# Fitting a nanobody to SdhE

The surface this nanobody covers on SdhE, an FAD assembly factor from Gammaproteobacteria, has two main parts: a helix near the N terminus with the loop that follows it, and a stretch of helix and loop farther along the chain.

Target sequence: MDADRARITWACRRGMLELDLMLEGFMERGYDALPEAERPVFERLLKTGDQQLLAWLMGHEQTDEKEFIHVIKAIRTST

Starting nanobody: QVQLQESGGGLVQAGDSLRLSCAASGRTSDILTTGWFRQAPGKEREFVAGISWSGGRTHYADFVKGRFTISRDNVKNTVYLQMNSLKPEDTAVYYCAAQAETYTPYYSEIEEYWGQGTQVTVSS

The two are predicted to dock like this:
Amino acid sequence: MDADRARITWACRRGMLELDLMLEGFMERGYDALPEAERPVFERLLKTGDQQLLAWLMGHEQTDEKEFIHVIKAIRTST
Amino acid sequence: QVQLQESGGGLVQAGDSLRLSCAASGRTSDILTTGWFRQAPGKEREFVAGISWSGGRTHYADFVKGRFTISRDNVKNTVYLQMNSLKPEDTAVYYCAAQAETYTPYYSEIEEYWGQGTQVTVSS
């Protein structure tokens, strides 16, 4: 578990300050509450390029990928 | 289009130090973050340390406990892992990894790239 969290935290560091703060905050405050079945969905979400991911996490765009909706909401609410 | 080549592994005694290098080539401007992973025989690959390509922010697995330091030489596009106070349980193949952004005409995605690995063996 510690190795998985460390790898996922590494994947959250994108080099864009606002995105990094949101993803790191989620890892600190929200990741443990995410249902186990949704953790692979979060990892797939992290494969999204920075501009699109930021637009979803800021609420400027809605994703049309149904599997991402709940995880995005969880990230946005874990400020 | 990123290539990673590890070097610096070898056989050392417990308590010794060793410095691993990971030379990045190809489209290195697309790299976002790099890191080191390790895999001992019969075990899962595990994260050791990471460093962002810009800004130099570092992150370490808990088991490192200050014994290892990751750093980057911006001129050489090389990432280092300085390993001090080595223990027999540090014996593993150490892999360099990178996450880089890949662009199409329509979107971008994050791709992972891996080196071939370098063996570190720590005898008691």

Every structure and every effect on binding described here comes from computation, not experiment. Numbering is sequential along each chain and follows no antibody scheme. Each mutant is made from, and compared with, the best design so far, called the reference.

## 1. p.Ile110Tyr

In the binder's CDR3, Ile110 rests against target Arg14 and Lys47 and shares a backbone hydrogen bond with Lys47. Assuming p.Ile110Tyr were built, would it beat the reference?

Probably not; it is predicted to fall short. No reliable pose emerges, so poor fit of the larger ring is only a guess. Ile110 stays.

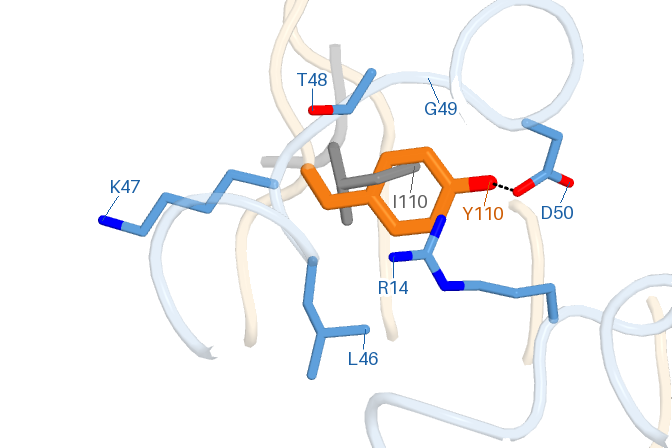
The p.Ile110Tyr site by target Arg14 and Lys47, with the old side chain gray, the new one orange and target residues blue. The close-ups each come from a single predicted structure, whose polar contacts are dashed; the text counts only contacts that most of the models share.

## 2. p.Leu32Lys

Leu32 in CDR1 only grazes target Arg14 and Asp50. Is p.Leu32Lys an improvement or a regression?

A predicted improvement, and it is carried forward. Lysine lies against Arg14 and forms a salt bridge with Asp50, suggesting that a long chain with a positive tip suits both neighbours.

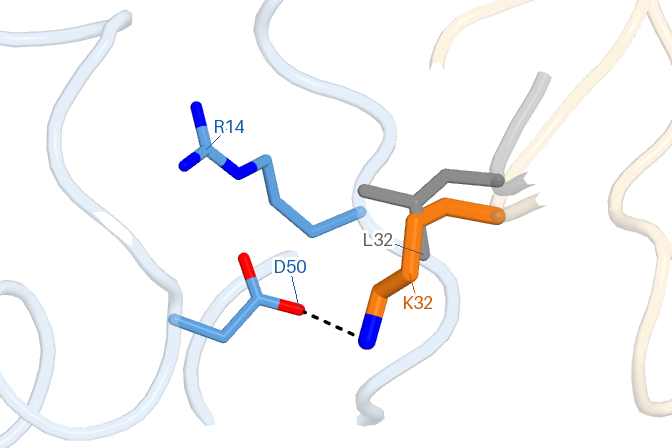
The p.Leu32Lys site with target Arg14 and Asp50.

## 3. p.Glu109Thr

Glu109 in CDR3 brushes target Lys47 and Gly49. If the binder carried p.Glu109Thr, would it bind more strongly?

No, computed binding stays about the same. Threonine remains just as peripheral, and although binder Ile110 gains contact with Gly49, the reference is unchanged.

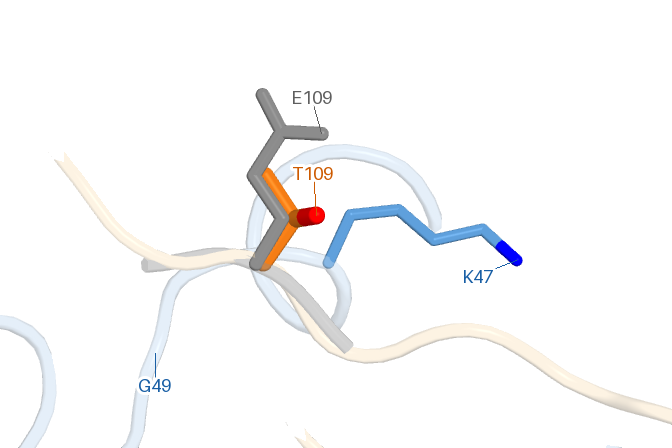
The p.Glu109Thr site with target Lys47 and Gly49.

## 4. p.Thr33Gly

Thr33 in CDR1 leans on target Trp10. How does p.Thr33Gly change affinity?

It is predicted to raise it, and this mutant becomes the reference. Glycine hardly meets Trp10, but binder Ile51 gains a backbone hydrogen bond to it, and binder Glu101 settles against target Asp50. Binder Arg57 loses its salt bridge to target Asp20. Removing the side chain may let the tryptophan seat better.

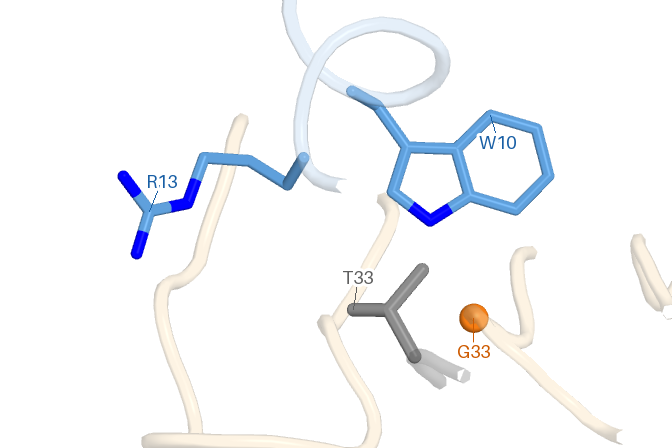
The p.Thr33Gly site with target Trp10 and Arg13.

## 5. p.Gly35Arg

Gly35 in CDR1 makes only faint contact with target Trp10. Is p.Gly35Arg better, worse or the same for binding?

Far worse, by prediction. The complex cannot be placed with confidence; plausibly, arginine takes up room that the tryptophan needs.

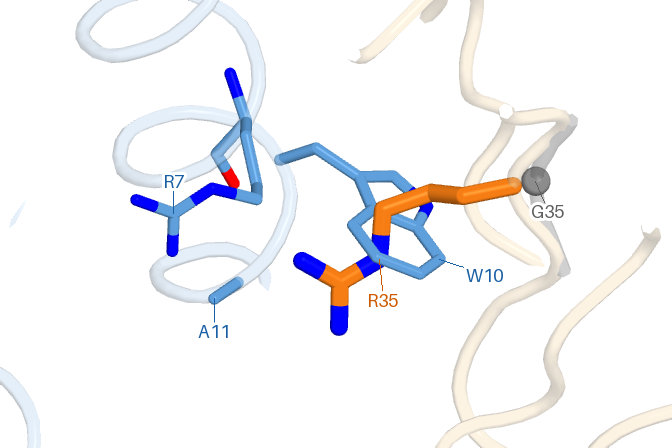
The p.Gly35Arg mutant laid onto the reference pose, with target Arg7, Trp10 and Ala11.

## 6. p.Gly50Phe

Gly50 in CDR2 also lies just within reach of target Trp10. Would a binder built with p.Gly50Phe outdo the reference?

Probably not; it is expected to fall far short. There is no trustworthy pose to inspect, but a phenyl ring may crowd Trp10 instead of stacking on it.

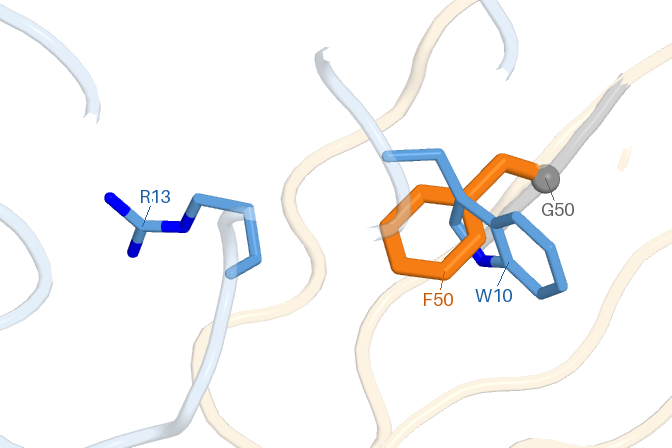
The p.Gly50Phe mutant laid onto the reference pose, with target Trp10 and Arg13.

## 7. p.Glu101Arg

Glu101 in CDR3 sits against target Gly49 and Asp50 and hydrogen-bonds to the Asp50 backbone, despite their like charges. Does p.Glu101Arg advance binding or set it back?

It is a large predicted setback. Arginine forms a salt bridge with Asp50 and bonds to the target Arg14 backbone, but binder Lys32 loses those same interactions, bonding instead to the backbone of target Ala11 and Arg13. Glutamate's packing disappears, as does binder Thr34's backbone bond to target Trp10. The new charge seems to compete for partners already taken.

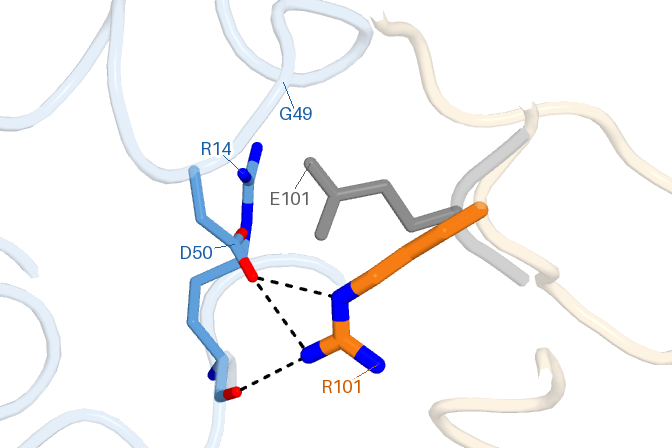
The p.Glu101Arg site with target Arg14, Gly49 and Asp50.

## 8. p.Glu109Tyr

Binder Glu109 now skims target Lys47, Thr48 and Gly49. Would p.Glu109Tyr strengthen binding?

No, modelled binding is about level, so glutamate stays. Tyrosine makes the same glancing contacts, suggesting that this side chain contributes little.

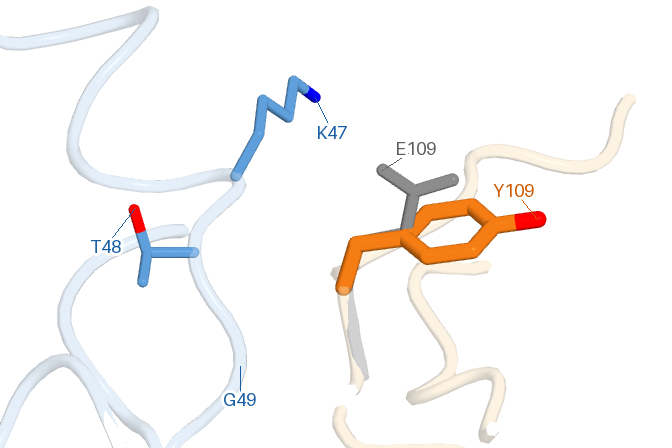
The p.Glu109Tyr site with target Lys47, Thr48 and Gly49.

## 9. p.Gln99Lys

Gln99 in CDR3 presses against target Trp10 and Ala11. What does p.Gln99Lys do to affinity?

Predicted affinity drops sharply. Lysine still contacts Trp10 and bonds to the backbone of target Trp10 and Arg13. However, binder Thr34 and Ile51 lose their backbone bonds to Trp10, and binder Lys32 loses its bond to target Arg14. Accommodating the charge probably disturbs the surrounding fit.

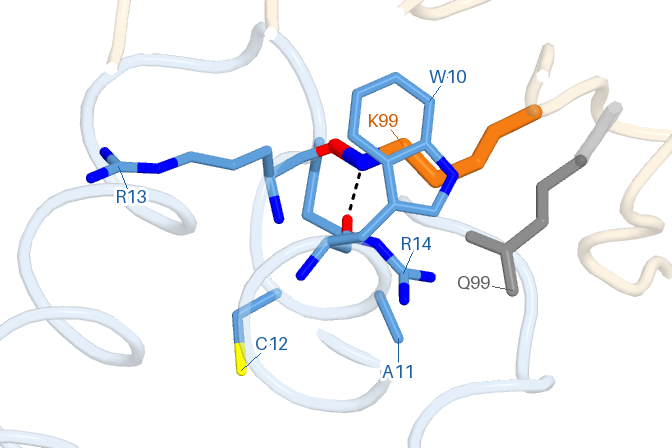
The p.Gln99Lys site with target Trp10 through Arg14.

## 10. p.Ile51Val

Ile51 in CDR2 hydrogen-bonds to target Trp10 through its backbone. Does p.Ile51Val bind better, worse or the same?

About the same in the calculation, so isoleucine stays. Valine keeps the bond, which needs no particular side chain. Binder Thr34's bond to Trp10 is lost at little apparent cost.

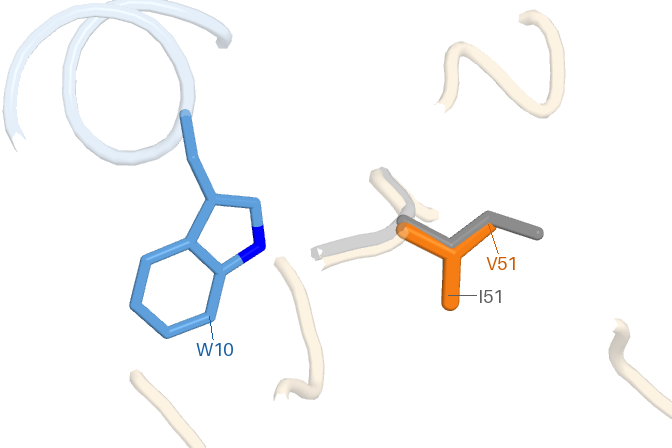
The p.Ile51Val site with target Trp10.

## 11. p.Gly35Phe

Binder Gly35 scarcely contacts target Trp10. Supposing p.Gly35Phe were made, would it surpass the reference?

Probably not; it is predicted to trail far behind, with no dependable pose. An uncharged ring fares like arginine, which points to bulk more than charge.

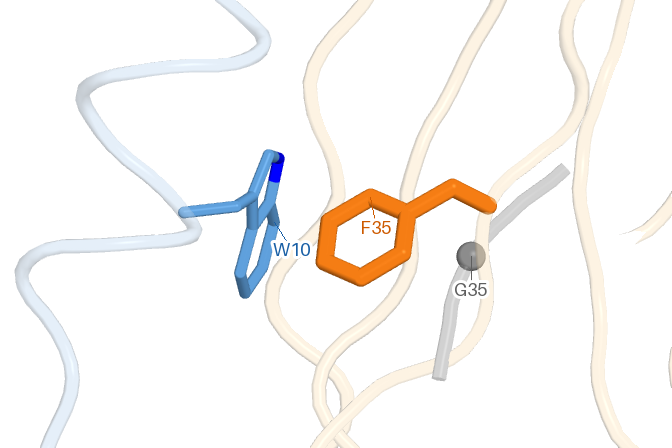
The p.Gly35Phe site with target Trp10.

## 12. p.Ser52Met

Ser52 in CDR2 lightly touches target Arg13. Is p.Ser52Met a gain or a loss for binding?

A large computed loss. Methionine reaches target Arg14, binder His59 shifts from target Thr9 to Arg13, and binder Thr34 and Ile51 both lose their bonds to target Trp10. The longer side chain may push the binder out of position.

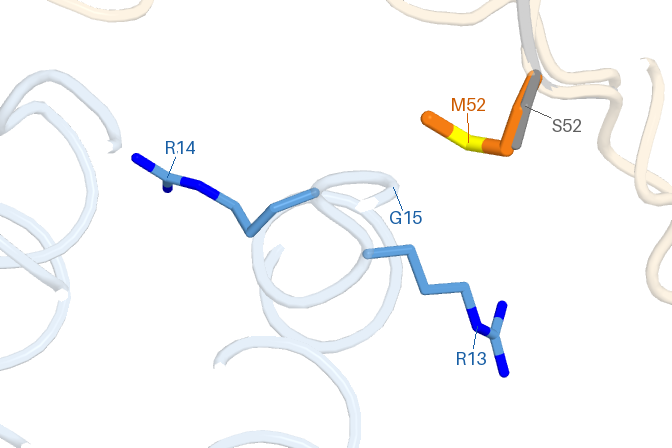
The p.Ser52Met site with target Arg13, Arg14 and Gly15, the old binder laid onto the new pose.

## 13. p.Gly55Asp

Gly55 in CDR2 has no consistent contact with the target. With p.Gly55Asp, would binding get stronger?

Yes, it is predicted to, and the mutation joins the reference. Aspartate forms a salt bridge with target Arg13, probably helping because it adds a complementary charge without displacing other contacts.

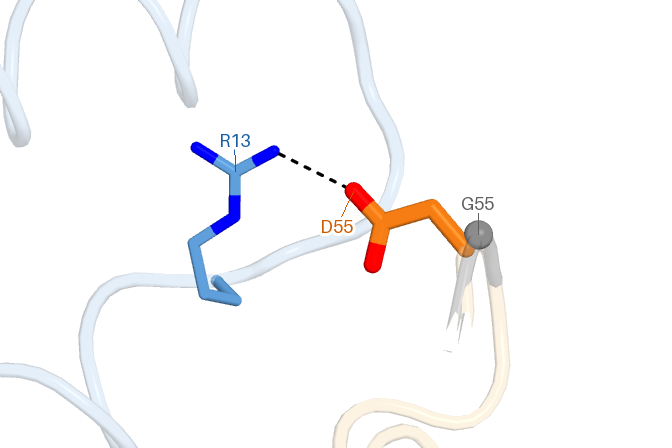
The p.Gly55Asp site with target Arg13.

## 14. p.Gly35Trp

Binder Gly35 still only grazes target Trp10. How does p.Gly35Trp affect affinity?

Expected affinity falls steeply. No convincing pose is found, consistent with too little room for an added indole ring.

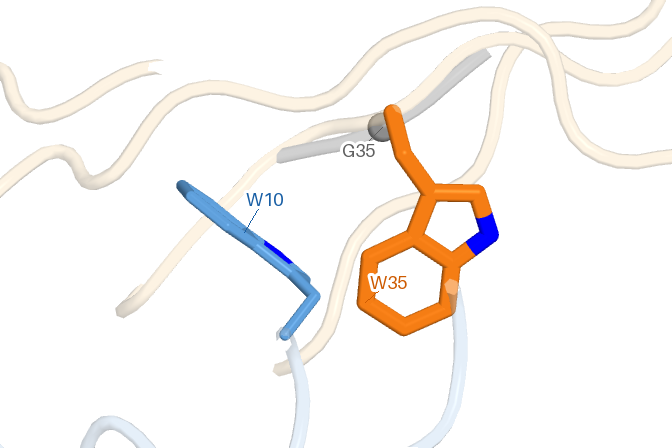
The p.Gly35Trp site with target Trp10.

## 15. p.Ile51Tyr

Binder Ile51 meets target Trp10 through its backbone hydrogen bond. Is p.Ile51Tyr better than, worse than or level with the reference?

Roughly level in predicted binding, and it is not adopted. As with valine, this bond survives while binder Thr34's goes, so the main chain appears to be what counts at position 51.

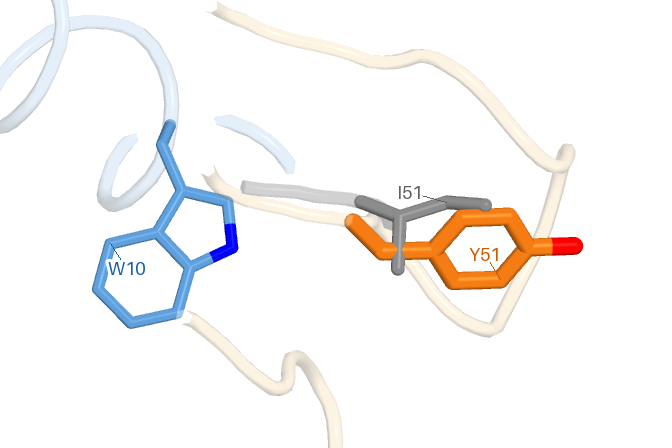
The p.Ile51Tyr site with target Trp10.

## 16. p.Glu101Asp

Binder Glu101 lies against target Gly49 and Asp50 and bonds to the Asp50 backbone. If built, would p.Glu101Asp beat the reference?

Probably not; modelled binding weakens. Aspartate remains near the negative Asp50 but loses the packing and hydrogen bond. Glutamate's reach apparently provides contacts that offset the repulsion.

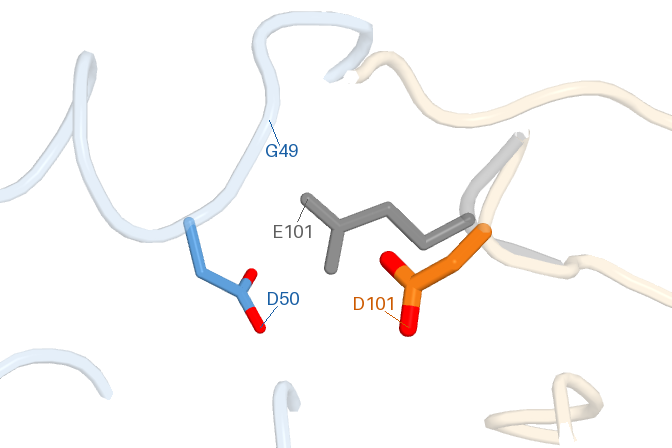
The p.Glu101Asp site with target Gly49 and Asp50.

## 17. p.Gly35Asn

Binder Gly35 sits at the edge of contact with target Trp10. Is p.Gly35Asn an improvement or a regression?

A large predicted regression, with no reliable pose. Even this modest polar side chain seems too much for the space.

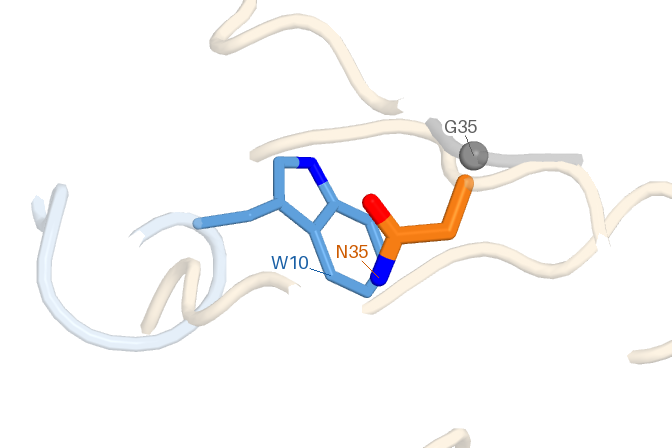
The p.Gly35Asn mutant laid onto the reference pose, with target Trp10.

## What SdhE asks of a binder

The best design carries p.Leu32Lys + p.Thr33Gly + p.Gly55Asp. Its interface is modelled with confidence, and it is predicted to bind far better than the starting nanobody.

Final sequence: QVQLQESGGGLVQAGDSLRLSCAASGRTSDIKGTGWFRQAPGKEREFVAGISWSDGRTHYADFVKGRFTISRDNVKNTVYLQMNSLKPEDTAVYYCAAQAETYTPYYSEIEEYWGQGTQVTVSS

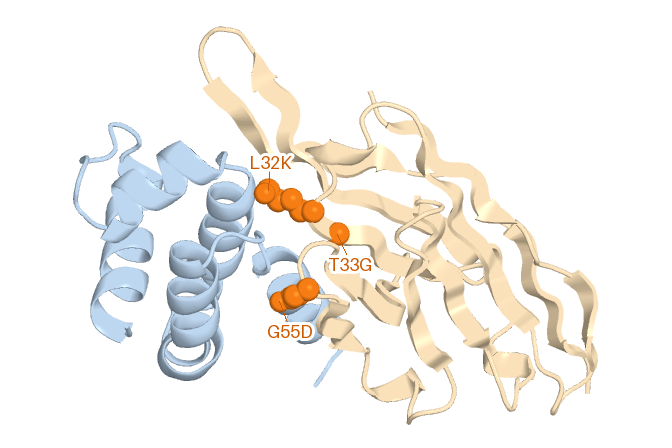
The final complex, with the target pale blue, the binder pale orange and side chains that differ from the start as orange spheres.

The predictions favor leaving room for target Trp10. That means glycine at binder positions 33, 35 and 50, with Phe37, Phe47, His59 and Gln99 packed around the tryptophan and backbone hydrogen bonds from positions 34 and 51.

Around this core they favor complementary charges: binder Lys32 with target Asp50, and binder Asp55 with target Arg13. Binder Arg57 and Glu112 also pair with target Glu24 and Lys47, respectively, though no mutant tests them. Among the residues tried, the binder does best with a small serine at 52, a full-length glutamate at 101 and an aliphatic isoleucine at 110. Positions 51 and 109 tolerate change without predicted gain.

The predictions disfavor filling the space beside target Trp10, and placing positive residues at binder positions 99 or 101, where new bonds come at the expense of existing ones.